# Fitting an antibody to a charged surface on a DUF433 protein

A surface that mixes exposed hydrocarbon with charges of both signs poses an awkward chemical problem. A binder must cover the greasy patches while replacing the water it strips from the polar groups beside them. Here the target was a DUF433 domain-containing protein from Cytophagales, whose site set methionines and leucines among arginines, lysines and acidic residues. The binder was an antibody Fv.

Target sequence: MNYRDHIVSDHKVMLGKPVIKGTRLSVELILRKLGEGVTTEQLLAMYPDLEREAIQAVLIYAAKLVANEENIESAA

Starting Fv: VH: EVQLQQSGAELVRPGALVKLSCKASGFIFTRLSIHWVKQRPEQGLEWIGWIVIRGDLTIYDPRFRGKASITADTSSNTAYLQLSSLTSEDAAVYYCATVQSGDGQYLEYWGQGTTLTVSA VL: DIQMTQSPSSLFASLGGKVTITCKASQDIDIYLAWFQHKPGKGPRLLIHYASDLQPGIPSRFSGSGSGRDYSFSISNLEPEDIATYYCLQWDSLHTFGGGTKLEIK

This is the structural model for those sequences.
């Protein structure tokens, strides 16, 4: 899975924060909900525009940021 | 022509229990999240909690845990707010609200409100 | 819990004038903020979502702006039907309404 198929940054959307493509659901929001104990199935029910593959992409993106495998500017 | 139709005014005694209803029409009910909001005179609007119909998930503001119980019946496309151990502080107008947006929880559609009066 | 401090609590304004209402969040809410109009005997009406996005059918004389913790809502070219109480709502973490602003027009 390539998370770049699901996650974009555009300064005109959520002030440039990483979001799920085609939505205003930020990566940070998704991660925070998961950390609060909201399950994947519950998230999909809460936000009908959210796809399971997008949640997987969020997790892969976050893992790469933690591992620093991507040469991504963190000043955003 | 989407609508949230709430039940009529209620007059109840302290210590009693009441169940308010909110019928959704013009929606795919199983895709909805139904929110409940309290309005007291002088106090403005307070969010009580919500039910995510498909996800079998109910979330409450901490101030309403133990007071409010939110349920839904998919056979009648109706959500319910149950309030227990009523006191004068529960006297208010109660609204249900929902959103059709797939990525936001801004309360887009609202019912007309149900007035709850608690008298000794 | 996120607290929303809405100012002012009440306003008097003239027909054709402009008013501005503010909401300040206790923490960054990432433009997950909406503005509502509430008239007696009716349910609240959503005017603006995502801080600045006008709902379909809402006149362009209503506007919103802001980011982070600080948000503003304005009505220009005031009309008699704008007499109402206005609320902000954040939905970043749970839901929290501002205290409301009662607008009167003379």
């Amino acid at each position: 899975m390539n998370y770049r198929d699901h996650i974009v940054s555009d300064h005109k959307v959520m002030l440039g924060k990483p979001v799920i493509k085609g939505t205003r659901l930020s990566v940070e929001l998704i991660l925070r909900k998961l950390g609060e104990g909201v399950t994947t199935e519950q998230l999909l029910a809460m936000y009908p525009d959210l796809e399971r593959e997008a949640i997987q992409a969020v997790l892969i993106y976050a893992a790469k940021l933690v591992a620093n495998e991507e040469n991504i500017e963190s000043a955003a | 022509e989407v609508q949230l139709q709430q039940s009529g005014a209620e007059l109840v005694r302290p210590g009693a229990l009441v169940k308010l209803s909110c019928k959704a029409s013009g929606f795919i009910f199983t895709r909805l999240s139904i929110h409940w909001v309290k309005q007291r005179p002088e106090q403005g609007l307070e969010w009580i909690g919500w039910i995510v119909i498909r996800g079998d998930l109910t979330i409450y503001d901490p101030r309403f845990r133990g007071k409010a119980s939110i349920t839904a019946d998919t056979s009648s496309n109706t959500a319910y707010l149950q309030l227990s151990s009523l006191t004068s502080e529960d006297a208010a107008v109660y609204y249900c609200a929902t959103v059709q947006s797939g990525d936001g929880q801004y309360l887009e559609y609202w019912g007309q409100g149900t007035t709850l009066t608690v008298s000794a | 819990d996120i607290q929303m401090t809405q100012s002012p609590s009440s306003l008097f304004a003239s027909l054709g004038g402009k008013v501005t209402i503010t909401c300040k969040a206790s923490q960054d809410i990432d433009i997950y903020l909406a503005w509502f109009q509430h008239k007696p005997g009716k349910g609240p009406r959503l005017l603006i979502h995502y801080a600045s996005d006008l709902q379909p059918g809402i006149p362009s004389r209503f506007s919103g702006s802001g980011s982070g913790r600080d948000y503003s809502f304005s009505i220009s070219n005031l009309e008699p039907e704008d007499i109402a109480t206005y609320y902000c709502l954040q939905w970043d973490s749970l839901h929290t309404f501002g205290g409301g602003t009662k607008l009167e027009i003379k």

All structures and changes in binding described here came from computation, and none from measurement. Residues were numbered sequentially along each chain, without an antibody numbering scheme. Each design was built on and compared with the parent, the best design up to that point.

## The Arg24 patch and the helix around Met46

The first design combined light-chain p.Tyr50Lys + p.Asp53Tyr in CDR-L2. Tyr50 had lain against target Arg24, and Asp53 had formed a salt bridge with the same arginine. The pair was predicted to bind far worse and was dropped. No reliable pose emerged, so new contacts could not be read, but removing a negative charge and adding a positive one beside an arginine was a plausible cause.

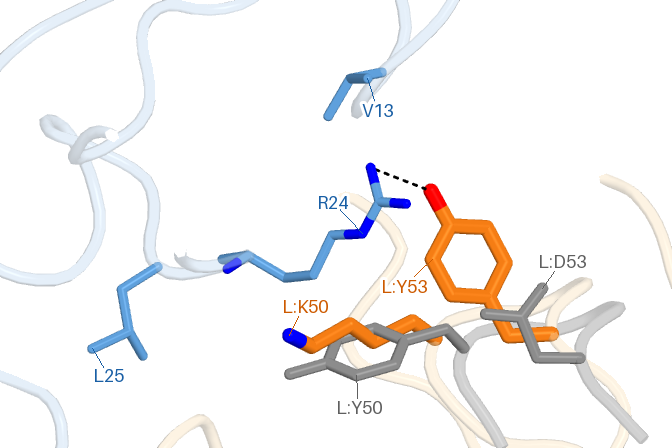
Light-chain p.Tyr50Lys + p.Asp53Tyr near target Val13, Arg24 and Leu25, with old side chains in gray, new ones in orange and target residues in blue. In every panel, a dashed line is a polar contact in that particular model; a bond that most other predictions lack is treated as absent in the text.

Next came heavy-chain p.Gly104Ala + light-chain p.Leu94Gly. Gly104, in CDR-H3, had only grazed target Tyr47, while Leu94, in CDR-L3, had no lasting contact with the target. This design was predicted to bind better and became the parent. Neither position gained a contact, and light-chain Tyr32 lost its packing against target Leu29, so the contacts did not explain the gain.

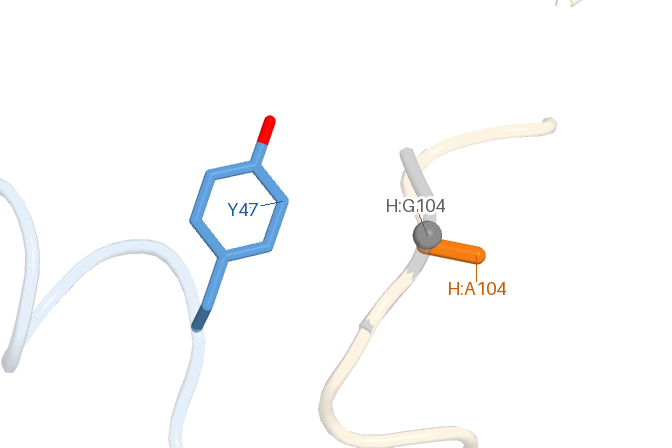
Heavy-chain p.Gly104Ala beside target Tyr47.

Heavy-chain p.Val52Ala shortened a CDR-H2 side chain that had rested on target Ala45 and Met46. Predicted binding improved, and the swap was carried forward. Alanine touched only Ala45, and light-chain Asp30 stopped packing against target Lys17. Fewer contacts were no obvious advantage, though a smaller residue may have let the loop settle more comfortably against the helix.

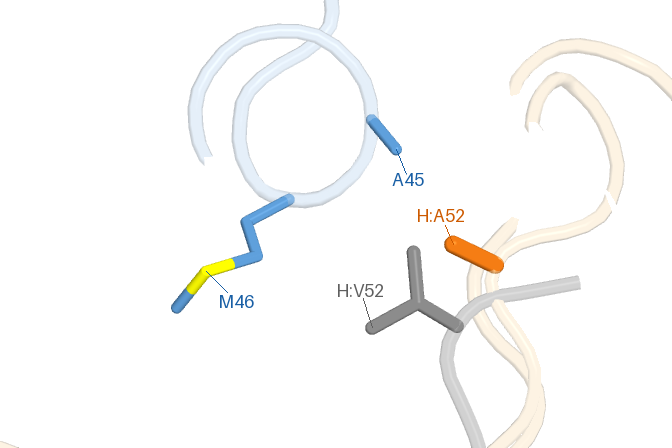
Heavy-chain p.Val52Ala with target Ala45 and Met46.

## Central loops and the rim of the site

Heavy-chain p.Gly102Ala + light-chain p.Tyr32Phe added a methyl group and removed a hydroxyl. Gly102 had made a backbone-to-backbone hydrogen bond with target Asp49, and Tyr32, in this parent, lay against target Leu29. The design was predicted to bind much worse. Ala102 pressed on Asp49 without the hydrogen bond, while Phe32 covered target Met14 and Leu29. The lost bond was a likely cost, although the two swaps could not be separated.

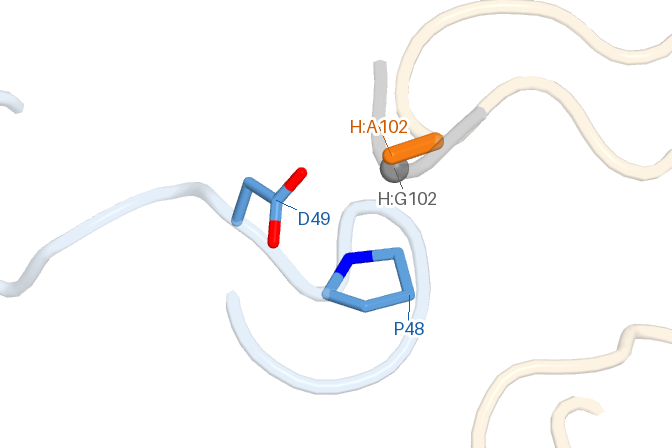
Heavy-chain p.Gly102Ala near target Pro48 and Asp49.

Light-chain p.Tyr50Lys was then tried alone, replacing a ring that now spanned target Met14 and Arg24. Predicted binding fell sharply. Lysine still reached Arg24, but it left Met14 and brought two positive charges together. Repulsion and lost packing probably both contributed, and this swap could have accounted for much of the first design's result.

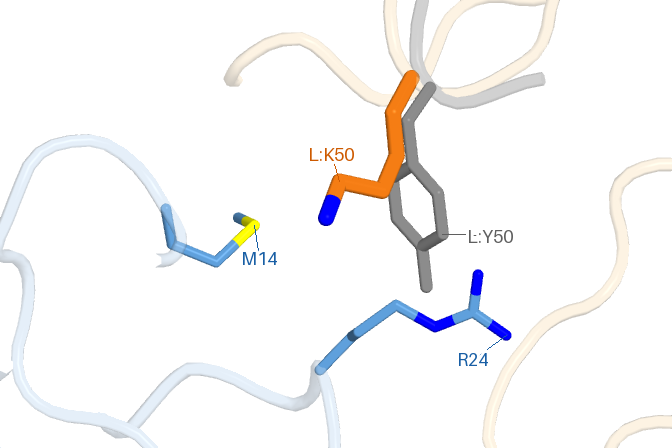
Light-chain p.Tyr50Lys with target Met14 and Arg24.

Light-chain p.Gly94Leu restored the original residue where glycine had made no stable target contact. Predicted binding was essentially unchanged, so the parent kept Gly94. Leucine did not engage the target either. This indifference suggested that heavy-chain Ala104 had supplied the earlier paired gain, perhaps by restricting the flexibility of CDR-H3.

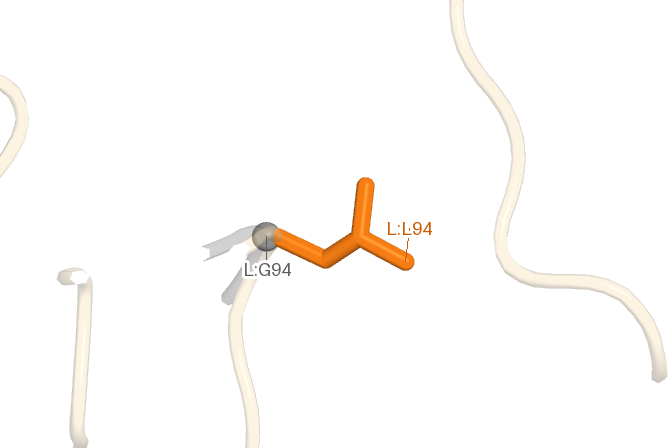
Light-chain p.Gly94Leu, with no target residue near enough to be drawn.

Heavy-chain p.Arg54Lys exchanged one cation for another at a position that had just brushed target Pro48. The design was predicted to bind about as well as the parent, which stayed. Lysine found no regular partner, and the arginine's faint contact had apparently been worth little.

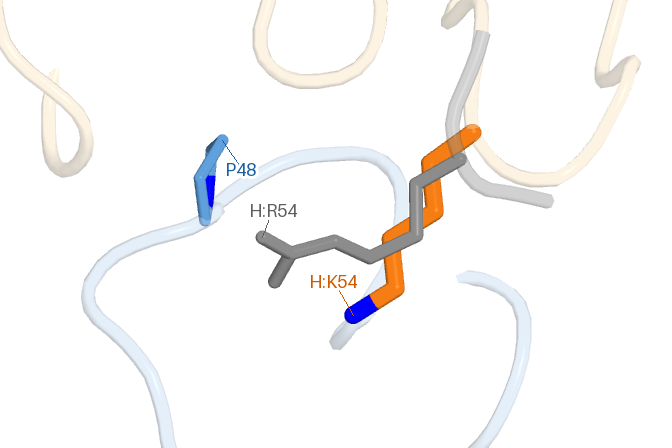
Heavy-chain p.Arg54Lys near target Pro48.

## The light-chain face from Met14 to Lys33

Light-chain p.Tyr32Arg replaced the CDR-L1 ring that lay on target Leu29. It was predicted to bind better and became the new parent. The arginine kept the Leu29 contact and formed a hydrogen bond to target Ser26, while light-chain Asp30 regained its packing on target Lys17. A long aliphatic stem with a polar tip seemed to suit this mixed patch, enough to outweigh the nearby positive charge of the target's own Arg32.

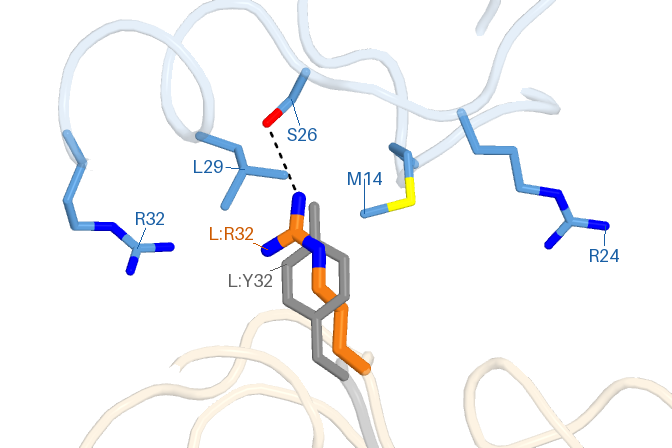
Light-chain p.Tyr32Arg among target Met14, Arg24, Ser26, Leu29 and Arg32.

Heavy-chain p.Ala104Leu + light-chain p.Asp30Phe introduced two larger hydrophobic residues. Ala104 had scarcely touched target Tyr47, whereas Asp30 had packed and formed a salt bridge with target Lys17, close to the like-charged Glu28. The prediction was for far worse binding. Leu104 reached target Met46 and Pro48, Phe30 only skimmed Met14 and Lys17, and light-chain Arg32 gained a salt bridge to target Glu28. However, heavy-chain Gly102 lost its bond to target Asp49, and heavy-chain Asp103 lost both its packing on target Thr23 and its bond to the Arg24 backbone. Leucine may have displaced CDR-H3, though neither swap was tested alone.

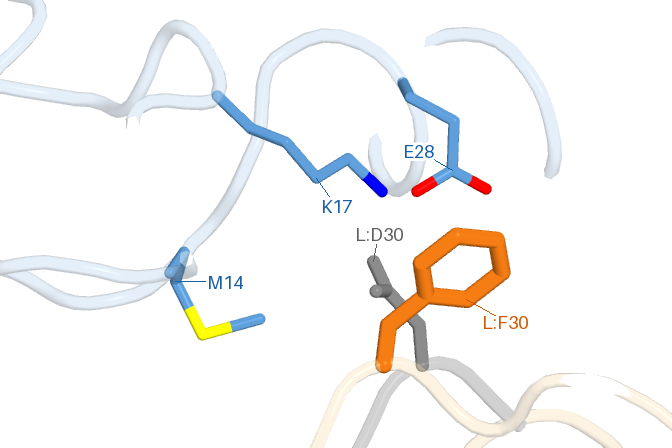
Light-chain p.Asp30Phe with target Met14, Lys17 and Glu28.

Light-chain p.Tyr50Trp enlarged the ring over target Met14 and Arg24. Predicted binding held level, and tyrosine was retained. Tryptophan covered the same two residues, suggesting that either aromatic face could serve the methionine and the flat guanidinium group.

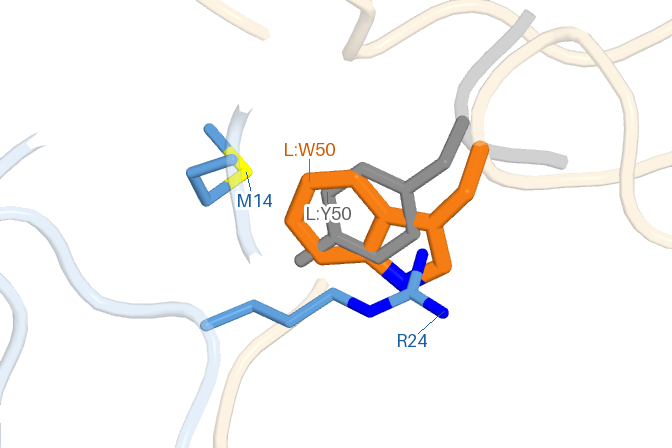
Light-chain p.Tyr50Trp against target Met14 and Arg24.

Light-chain p.Ser93Gly removed a CDR-L3 side chain that had made only glancing contact with target Lys33. It made no appreciable difference to predicted binding and was not kept. Glycine grazed Lys33 too, so the hydroxyl seemed dispensable.

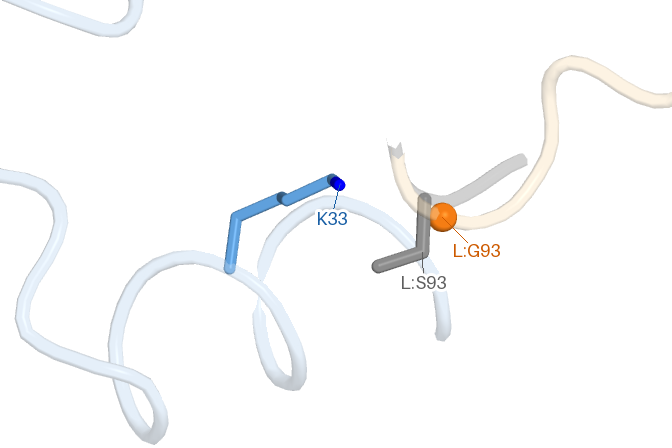
Light-chain p.Ser93Gly beside target Lys33.

Light-chain p.Ser93Glu put an acid in place of the same serine, at the fringe of target Lys33. This design was predicted to bind much like the parent, which was again retained. Glutamate formed no salt bridge and lay near target Glu36 instead, where exposure to water may have softened the repulsion.

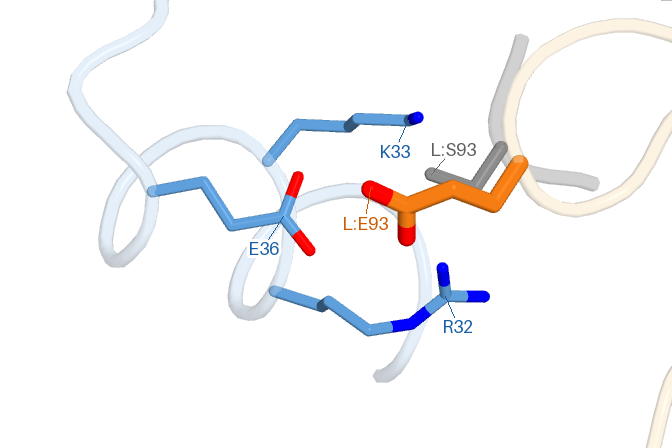
Light-chain p.Ser93Glu near target Arg32, Lys33 and Glu36.

## Heavy-chain contacts from Gln42 to Asp49

Heavy-chain p.Gly102Phe placed a ring on the residue whose backbone had bonded to target Asp49. It was predicted to bind far worse. Phenylalanine lay against target Pro48 and Asp49, and heavy-chain Arg54 gained a hydrogen bond to the Pro48 backbone, but the bond from position 102 vanished, as it had with alanine. Glycine probably allowed a close approach or a backbone shape that side chains obstructed.

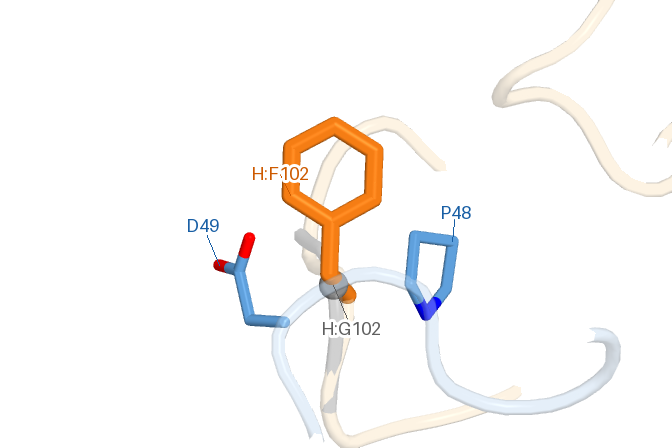
Heavy-chain p.Gly102Phe with target Pro48 and Asp49.

Heavy-chain p.Leu57Gly removed a CDR-H2 side chain that had covered target Gln42 and Met46. The design was predicted to bind worse. Glycine held neither contact, so the leucine had likely been burying useful surface on this helix.

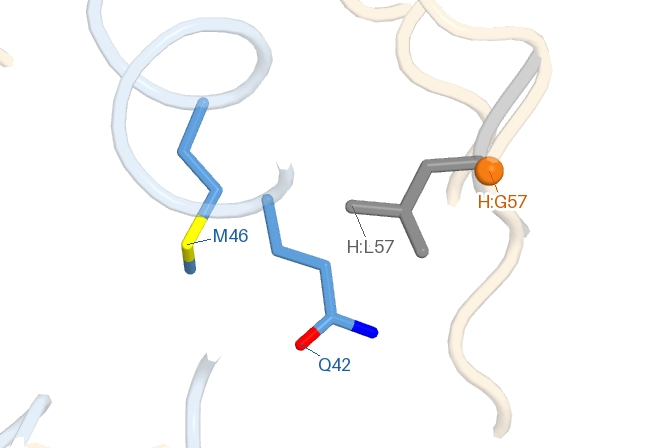
Heavy-chain p.Leu57Gly near target Gln42 and Met46.

## Charged partners and the flanks of the site

Light-chain p.Asp92Trp replaced a CDR-L3 residue that had formed a salt bridge with target Arg32 and a backbone hydrogen bond to target Lys33. Predicted binding worsened. Tryptophan kept the backbone bond and lay against target Leu29 and Arg32, and heavy-chain Arg54 gained a bond to the target Pro48 backbone. Yet the salt bridge was gone, and light-chain Arg32 lost its bond to target Ser26. The added packing apparently could not repay those polar losses.

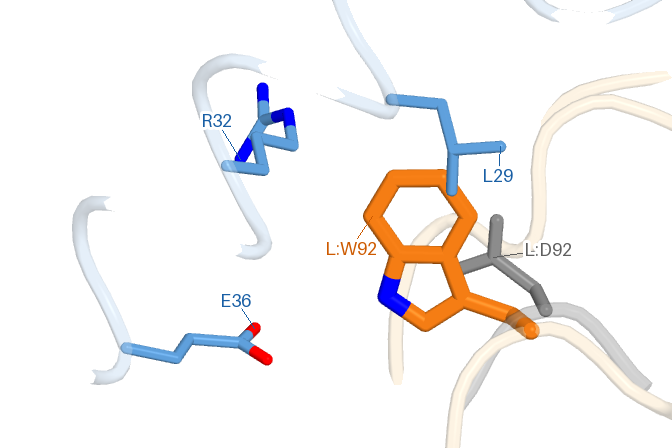
Light-chain p.Asp92Trp among target Leu29, Arg32 and Glu36.

Light-chain p.Asp30Ser neutralized the acid that had paired with target Lys17 while sitting near target Glu28. The design was predicted to bind about equally well, and Asp30 stayed. Serine made a hydrogen bond to Lys17, so relief from Glu28 may have offset the lost salt bridge. Loss of this charge alone was therefore an unlikely explanation for the earlier result with Phe30.

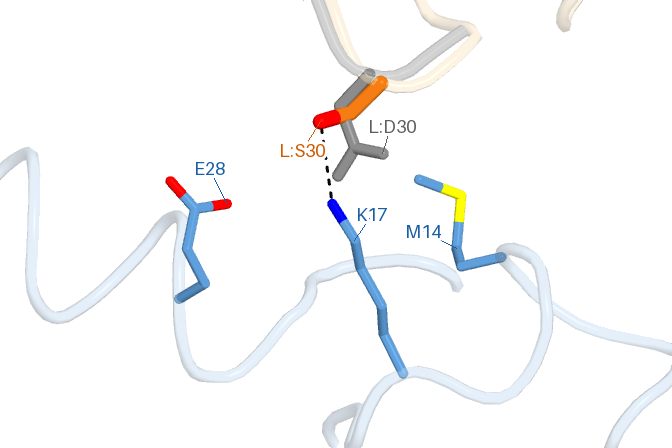
Light-chain p.Asp30Ser with target Met14, Lys17 and Glu28.

Heavy-chain p.Gly55Phe + light-chain p.Tyr50Gln added a ring on one flank and removed one from the other. Gly55 had lightly touched target Ala45, and Tyr50 had covered target Met14 and Arg24. Much worse binding was predicted. Phe55 lay on target Leu44 and Ala45, while Gln50 kept only Arg24. Losing Met14 echoed the lysine result, although a cost from Phe55 could not be excluded.

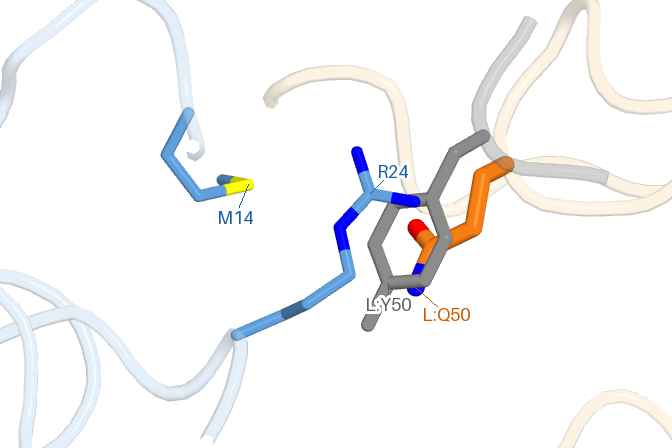
Light-chain p.Tyr50Gln near target Met14 and Arg24.

Heavy-chain p.Arg54His altered the residue at the edge of target Pro48. Predicted binding stayed about the same, and the swap was not adopted. Histidine had no persistent target contact, though heavy-chain Leu57 also came to touch target Ala45. As with lysine, the position appeared peripheral.

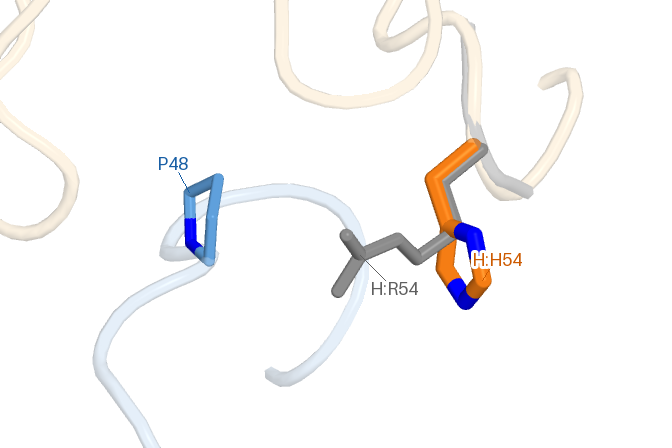
Heavy-chain p.Arg54His near target Pro48.

## The whole interface

The best design carried heavy-chain p.Val52Ala + p.Gly104Ala and light-chain p.Tyr32Arg + p.Leu94Gly. It was predicted to bind far better than the starting Fv, with moderate confidence in the modelled interface.

Final Fv: VH: EVQLQQSGAELVRPGALVKLSCKASGFIFTRLSIHWVKQRPEQGLEWIGWIAIRGDLTIYDPRFRGKASITADTSSNTAYLQLSSLTSEDAAVYYCATVQSGDAQYLEYWGQGTTLTVSA VL: DIQMTQSPSSLFASLGGKVTITCKASQDIDIRLAWFQHKPGKGPRLLIHYASDLQPGIPSRFSGSGSGRDYSFSISNLEPEDIATYYCLQWDSGHTFGGGTKLEIK

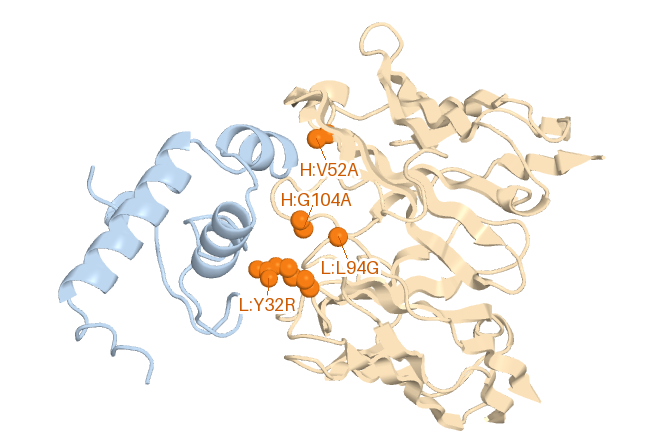
The whole final complex, with the target in pale blue, the binder in pale orange and side chains that differ from the start as orange spheres.

On the heavy chain, the predictions favored hydrophobic cover for the target helix, with Leu57 over Gln42 and Met46 and a small alanine at position 52 against Ala45. In CDR-H3 they favored glycine at 102, bonded to the target Asp49 backbone, and probably alanine at 104. Other heavy-chain contacts were never varied: Trp50 on target Met46, Asp103 and Gln105 bonded to the target backbone at Arg24 and Met46, and Arg31 paired with target Asp49 in the final model.

On the light chain, they favored an aromatic ring at 50 over target Met14 and Arg24, arginine at 32 reaching target Ser26 and Leu29, and aspartate at 92 opposite target Arg32. Light-chain Asp53 also paired with target Arg24 but was never changed alone. Position 30 accepted aspartate or serine beside target Lys17, and light-chain 93 and 94 and heavy-chain 54 tolerated the swaps tried. The predictions argued against lysine facing target Arg24, added bulk in the tight CDR-H3 turn, and trading well-placed polar bonds for extra hydrophobic contact.